# Supplementary Note: Side-Chain Replacements in a Minibinder Against a DUF501 Domain-Containing Protein

The target is a DUF501 domain-containing protein from Oceanospirillaceae.

Target sequence: MHRFDTRRQVPTPQQLELIEQQIGREPRGIEAVACATDTGLPLVLQMRTLVADQPFPTLYWLSGRDLCRAIGRIEDSGWVKQIEQALQEDDELRATYLAQQQRYVDKRWQLMRDEDRQRIEQLGFSDLFDRYGIGGIAQWDKVRCLHMQYAHWLAEGDNIIGERLEQEFSLSKQAYRL

Starting minibinder sequence: NDEEDEERRRRLLNGFFFMLYLFPGFVEEFDRLDEEEQREELRRLLERFQEDLEGRVSEEEFEREFREFLREYR

The two are predicted to dock like this:
């Protein structure tokens, strides 16, 4: 469990300014701030499933700049390969992760605007939103991007990869400025 | 039909390119590369993510669509 605020909120003007600093450009496609520090610093963004009429299956985006840098160092250490190997070797871990993938897909449908659902159907992308899981990838037994796994865990807690990141590195227990 | 399939692929690619656009510093660093370096970076990205794209996307299609994306969204 972590201590950040997971109430979904439309970004305030101040939060939009912080997000632009975090990303380095004007943000597009944000539905809500899904996780923020107690001072209101955004850490996770809920993304719209259509951005400029294009499918965007990545539901949660990790926006915290210092947090992204910390996770990047973990990625550089080879941790992704280690956890992907663990998924191949541990049937219980893999089954847990695959169930979380399905719940992520279900949640993305649940959160989707009615108008976007209709447009996605018109464009022929309904099956894409059934197949693409955490981090917007179709291979549910892969991890690929720790940023998206941790963003999912921060927003919902229902991610065994993010949970293991927290257990090993205590990322939520650190102070973040941006 | 073939026209609908091609438009579907284009939209899928643009969604992927938007994801790249959101990574801090990606577009700025890409713009600093010369043309040959840009082509090599796009080849590397395609190779890394080909399994997540529908159908086989050629290097030529990937580059063409990425440059069109940047022209529109910059």
């Amino acid at each position: 469990m972590h201590r950040f605020d997971t109430r979904r909120q439309v970004p305030t003007p101040q939060q939009l300014e912080l997000i632009e600093q975090q990303i380095g450009r004007e943000p597009r496609g944000i539905e809500a701030v899904a996780c923020a520090t107690d001072t209101g610093l955004p850490l996770v963004l809920q993304m719209r499933t259509l951005v400029a009429d294009q499918p965007f299956p990545t539901l949660y985006w990790l926006s915290g700049r210092d947090l992204c840098r910390a996770i990047g160092r973990i990625e550089d250490s080879g941790w992704v390969k280690q956890i992907e190997q663990a998924l191949q070797e541990d049937d219980e871990l893999r089954a847990t992760y695959l169930a979380q993938q399905q719940r992520y897909v279900d949640k993305r449908w649940q959160l989707m605007r009615d108008e976007d659902r209709q447009r996605i159907e018109q464009l022929g992308f309904s099956d894409l939103f059934d197949r693409y899981g955490i981090g917007g990838i179709a291979q549910w037994d892969k991890v690929r991007c720790l940023h998206m796994q941790y963003a999912h865990w921060l927003a919902e807690g229902d991610n065994i990869i993010g949970e293991r990141l927290e257990q090993e590195f205590s990322l939520s227990k650190q102070a973040y400025r941006l | 039909n073939d026209e609908e399939d091609e438009e579907r692929r284009r939209r899928l690619l643009n969604g992927f390119f938007f994801m790249l656009y959101l990574f801090p510093g990606f577009v700025e660093e890409f713009d600093r590369l010369d043309e040959e370096e840009q082509r090599e970076e796009l080849r590397r990205l395609l190779e890394r993510f080909q399994e997540d794209l529908e159908g086989r996307v050629s290097e030529e299609e990937f580059e063409r669509e990425f440059r069109e994306f940047l022209r529109e969204y910059r």

Every structure, contact and ranking below is a computational inference; none has been observed in an experiment.

## Round 1: Y73F

Replacing Y73, in binder helix 4, with phenylalanine ranks higher in the predictions, and F73 joins the baseline. The tyrosine packs against target A52. The phenylalanine keeps that contact, and its backbone gains a hydrogen bond to target R28. Losing a polar hydroxyl beside a small apolar residue probably costs little here.

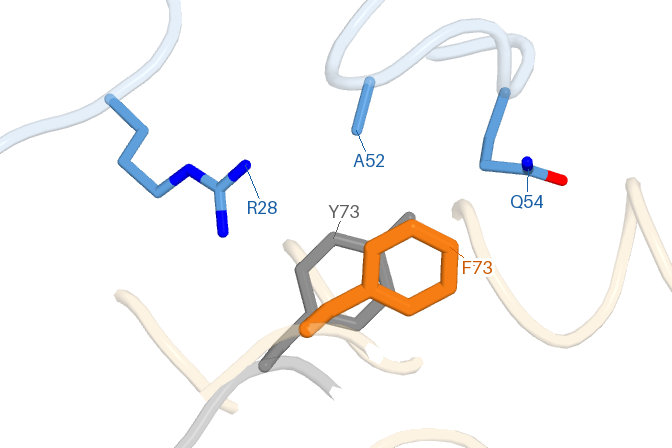
Close-up of Y73F, with the old side chain in gray, the new one in orange and target residues R28, A52 and Q54 in blue. The close-ups each come from a single predicted structure, whose polar contacts are dashed; the text goes by what most predictions agree on, which may be fewer bonds.

## Round 2: E41L

The replacement of E41, in binder helix 3, with leucine is predicted to rank higher than the baseline, so L41 is carried forward. Neither side chain has a lasting contact with the target. Elsewhere, binder F49 now packs on target R144, while binder N14 loses its hydrogen bond to target Q54. These small shifts do not explain the gain.

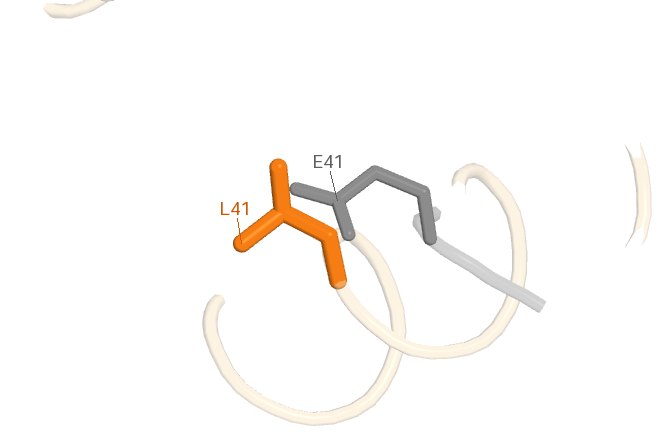
Close-up of E41L, where no target residue is close enough to be drawn.

## Round 3: E54Y

With tyrosine in place of E54, in a binder loop, the design ranks lower in the predictions, and E54 stays. The glutamate forms a salt bridge with target R131, although it also sits near the like-charged D127. Y54 has only a backbone hydrogen bond to target Y132. Binder R8 and E51 also lose their salt bridges to target D127 and R144. Loss of charge pairing is the likely reason.

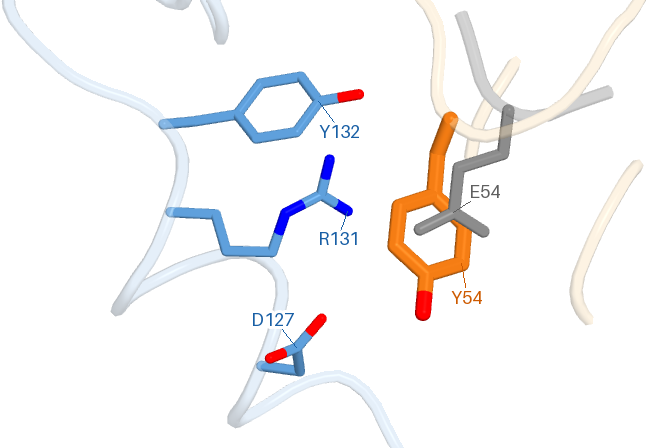
Close-up of E54Y with target residues D127, R131 and Y132.

## Round 4: F18L

Exchanging F18, in binder helix 1, for leucine leaves the predicted ranking about level, and the baseline keeps F18. The phenylalanine packs on target R28, V51, A52, Q54 and F56. The smaller leucine gives up R28 and A52 but still covers the other three. That remaining apolar contact may be enough to hold the ranking.

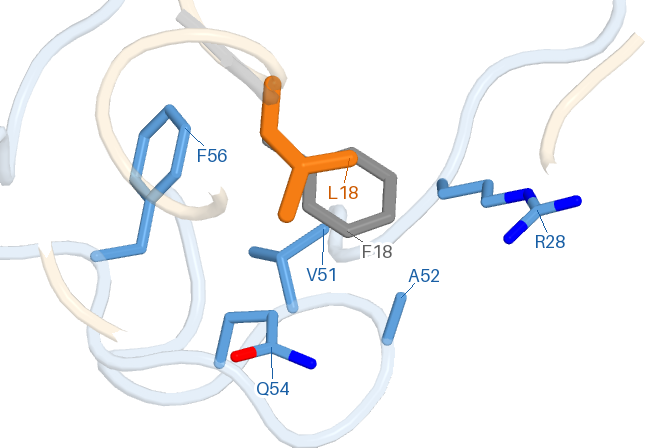
Close-up of F18L with target residues R28, V51, A52, Q54 and F56.

## Round 5: L12I

Isoleucine in place of L12, in binder helix 1, ranks about the same in the predictions, and L12 is retained. Both side chains pack on target F125 and L128. They are equally apolar and similar in size, which fits the lack of change.

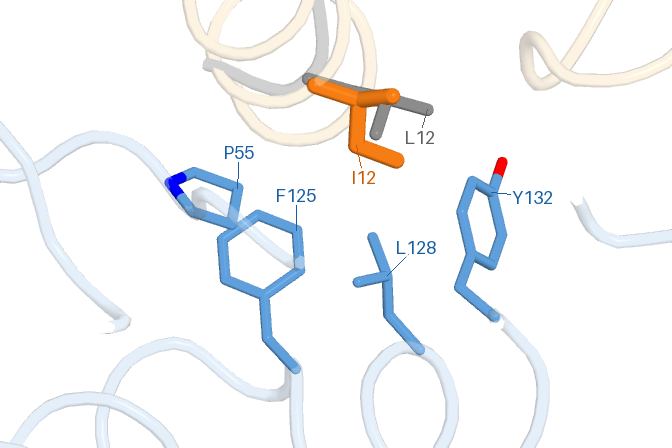
Close-up of L12I with target residues P55, F125, L128 and Y132.

## Round 6: R11Y

Tyrosine at position 11, in binder helix 1, is predicted to rank on a par with the baseline, which keeps R11. The arginine side chain has a salt bridge with target D53 and a hydrogen bond to that residue's backbone, packs on L123 and F125, and lies near the like-charged R119. Y11 loses the D53 pairing, keeps L123 and F125, and adds Q54 and P55. Its aromatic packing may offset the lost charge pair.

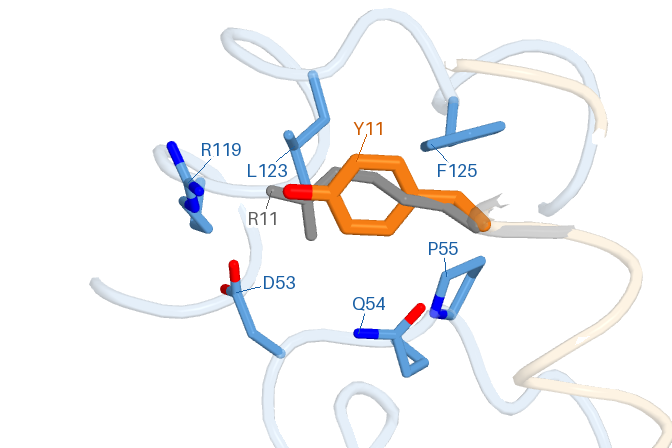
Close-up of R11Y with target residues D53, Q54, P55, R119, L123 and F125.

## Round 7: D2E, Y21Q and G55V

This set, with D2 and Y21 in binder helix 1 and G55 in a loop, ranks higher in the predictions, and all three replacements enter the baseline. Position 2 has no lasting target contact before or after, and V55 only grazes target Y132. Y21 packs on target R25 and bonds to it through its backbone; Q21 instead reaches R25 with a side-chain hydrogen bond. A polar side chain plausibly suits that arginine, but the three effects cannot be separated.

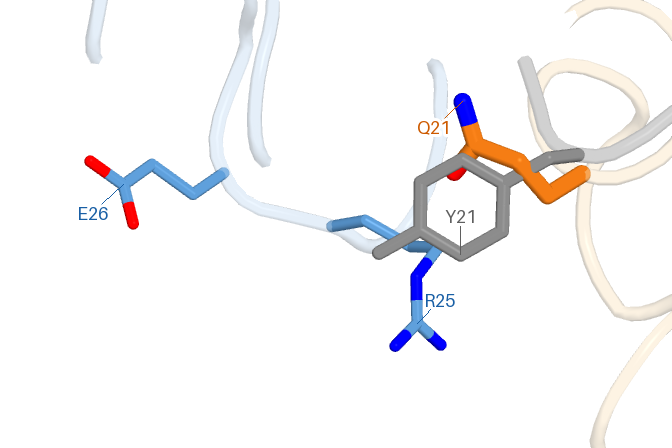
Close-up of Y21Q with target residues R25 and E26.

## Round 8: R11D, L22F and F23A

Together, these replacements in helix 1 and the loop after it rank far lower in the predictions, and none is kept. In the baseline, binder R11 pairs with target D53, while L22 and F23 pack on target W61. The model places none of the new side chains reliably, so their contacts cannot be read. Aspartate facing D53 would be expected to repel it, though the share of each replacement is unknown.

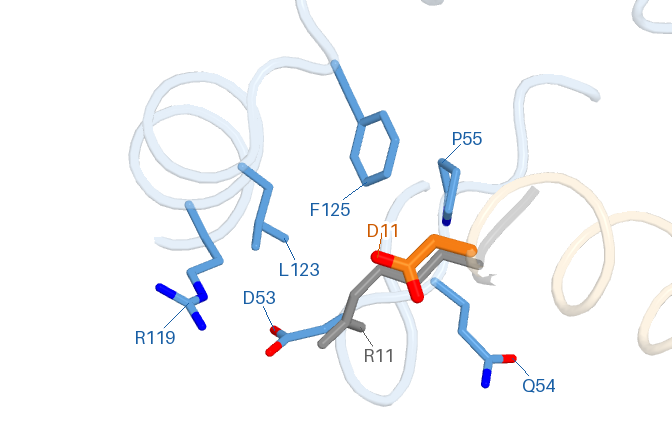
Close-up of R11D with target residues D53, Q54, P55, R119, L123 and F125.

## Round 9: R56E

Glutamate for R56, in a binder loop, makes almost no difference to the predicted ranking, and R56 remains. Neither side chain has a lasting contact with the target. A charge reversal here therefore has no direct partner to gain or lose.

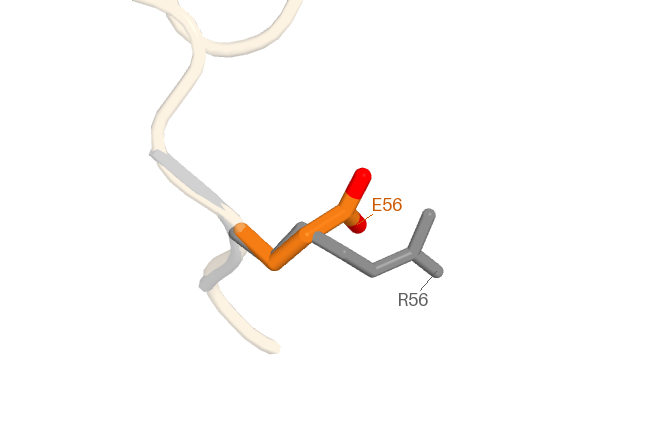
Close-up of R56E, where no target residue is close enough to be drawn.

## Round 10: M19Q, V27E and E65R

This combination, spread over binder helices 1, 2 and 4, ranks far lower in the predictions, and the baseline is unchanged. Q19 keeps the methionine's packing on target F56 and W61. E27 lies loosely against I23, G24 and R25, and position 65 has no lasting target contact either way. Binder E28 loses its salt bridge with target R25, and E51 and D52 lose backbone hydrogen bonds to Q139 and A138. These losses fit a weaker predicted interface, but they do not show which replacement is responsible.

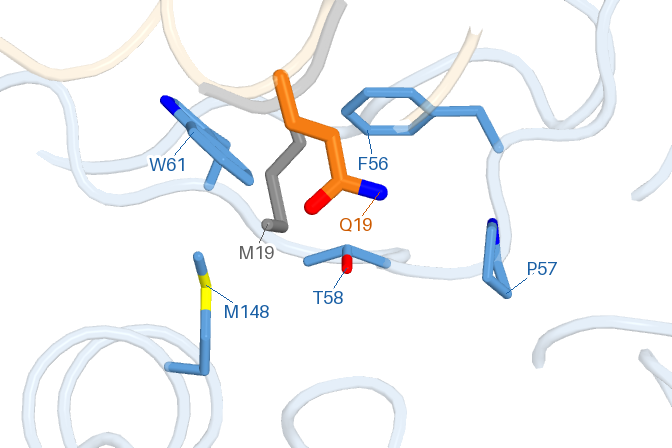
Close-up of M19Q with target residues F56, P57, T58, W61 and M148.

## Round 11: R11E, P24D and E54V

Made together in helix 1 and two binder loops, these replacements rank far lower in the predictions and are dropped. The baseline R11 pairs with target D53, P24 lightly touches Q22 and I23, and E54 pairs with R131. No new side chain has a dependable modelled position. Two of the replacements remove a charge that matches the target, a plausible but unisolated cause.

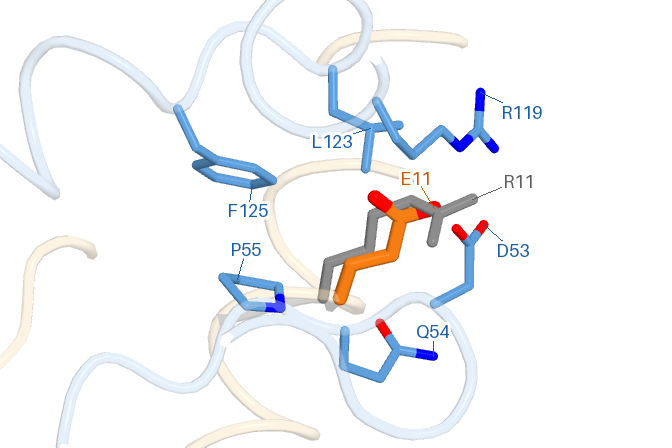
Close-up of R11E, laid onto the earlier design's pose, with target residues D53, Q54, P55, R119, L123 and F125.

## Round 12: M19Q, V27E and E63R

This set, again in binder helices 1, 2 and 4, ranks higher in the predictions, and all three replacements join the baseline. Q19 still packs on target F56 and W61 and adds a hydrogen bond to T58. E27 forms a salt bridge with target R25, taking over from binder E28. The set differs from round 10 only in placing arginine at 63 rather than 65. Neither site has a lasting target contact, so the contacts do not explain why that matters.

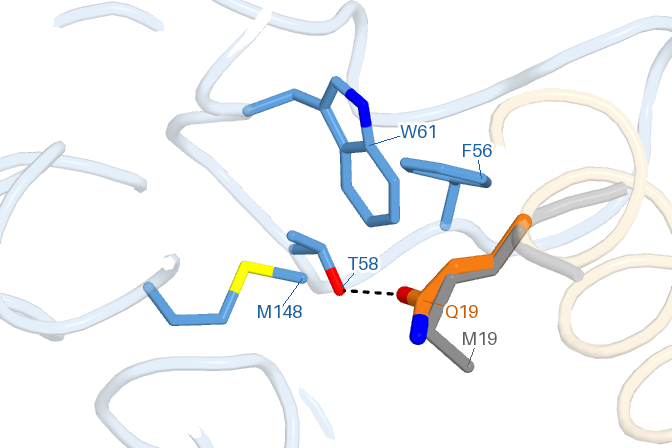
Close-up of M19Q with target residues F56, T58, W61 and M148.

## Round 13: Q21L, L22Q and F23R

Altering these three neighbors at the end of helix 1 and into the loop ranks far lower in the predictions; all three are rejected. L21 loses the side-chain hydrogen bond to target R28. Q22 still packs on W61 but trades M47 for I23, while R23 packs on W61 and H147. Putting polar and charged groups where apolar ones sat is a likely cost, shared among the three in unknown proportions.

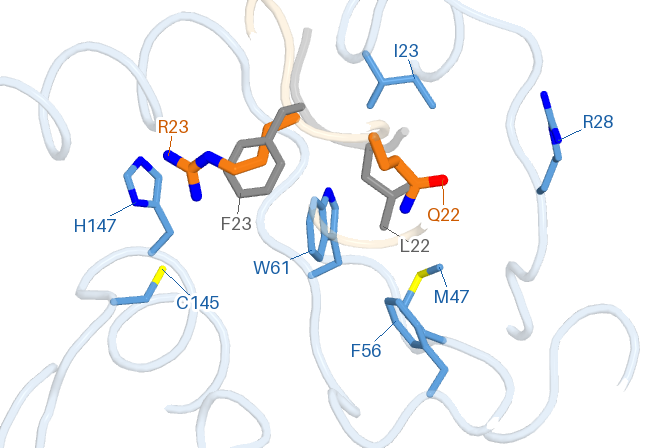
Close-up of L22Q and F23R with target residues I23, R28, M47, F56, W61, C145 and H147.

## Round 14: L22F, F23R and L53H

This trio, at the end of helix 1, in the following loop and in helix 3, also ranks far lower in the predictions, and the baseline stands. F22 keeps target M47 and W61 and adds I23. H53 retains the leucine's packing and backbone hydrogen bond to Y132. R23, however, loses W61 and only skims I23 and R25, where like charges may repel. That makes it a suspect, not a proven cause.

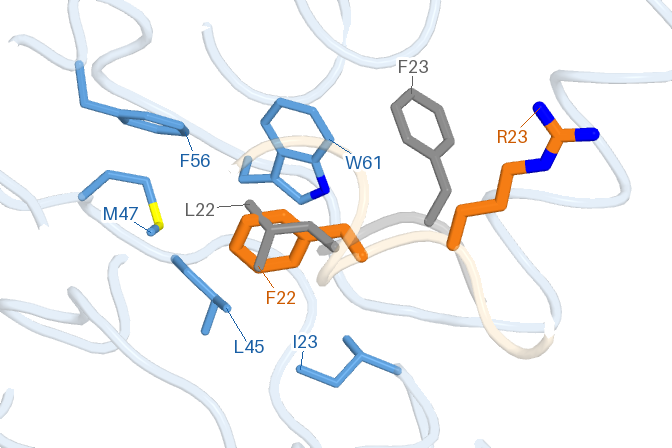
Close-up of L22F and F23R with target residues I23, L45, M47, F56 and W61.

## Round 15: F18W, Q21L and E54D

The combination, in helix 1 and a binder loop, ranks lower in the predictions, and nothing is carried forward. W18 gives up target A52 and Q54 but touches R28. L21 packs on R25 without the hydrogen bond to R28. D54 keeps the salt bridge with R131 but loses A138 and Q139, perhaps because it is shorter. The individual effects remain unresolved.

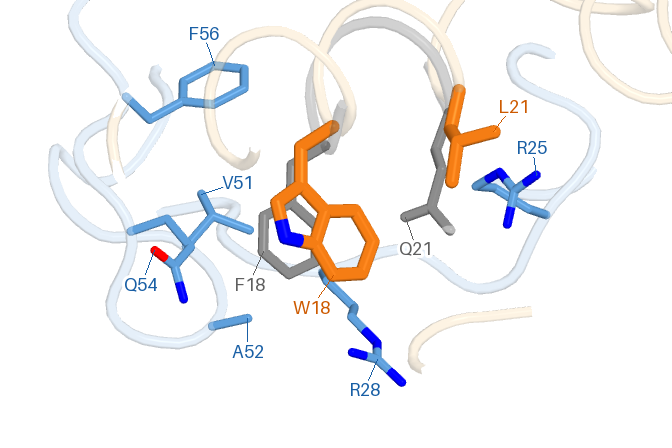
Close-up of F18W and Q21L with target residues R25, R28, V51, A52, Q54 and F56.

## Overall Best Design

The best design is the baseline set in round 12, predicted to rank far higher than the start. It carries D2E, M19Q, Y21Q, V27E, E41L, G55V, E63R and Y73F.

Final minibinder sequence: NEEEDEERRRRLLNGFFFQLQLFPGFEEEFDRLDEEEQRELLRRLLERFQEDLEVRVSEEEFRREFREFLREFR

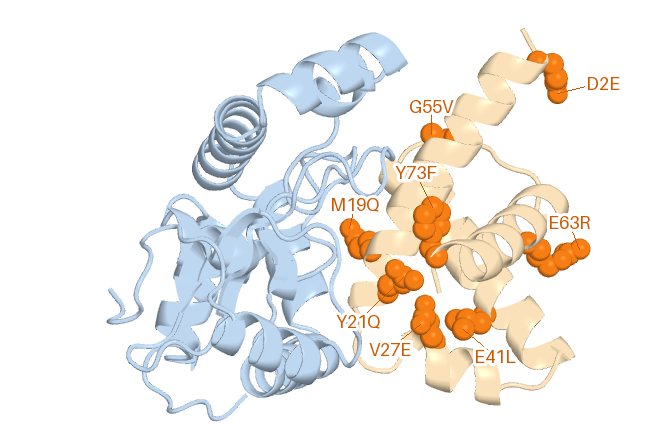
The whole final complex, with the target in pale blue, the binder in pale orange and the side chains that differ from the start as orange spheres.

## What This Target Wants From a Binder

The predictions favor an apolar center with matched charges around it. Binder F18, L22 and F23 face a target surface that includes V51, F56 and W61. Position 18 tolerates leucine. Polar or charged groups at 22 and 23 appear only in sets that rank far lower, so they are best avoided, though neither position was tested alone.

Around that center, acidic binder residues suit the target's arginines: E27 meets R25, E51 and D52 meet R144, and E54 meets R131. Tyrosine at 54 ranks lower on its own, which makes E54 the best-supported of these. R8 and R11 pair with target D127 and D53. Position 11 accepts tyrosine, while acidic residues there occur only in sets that fall far behind.

Glutamine at 19 and 21 can pack and hydrogen-bond at once, and phenylalanine suits 73 beside A52. Sites away from the target still need care: arginine at 63 and at 65 gives very different rankings in otherwise identical sets.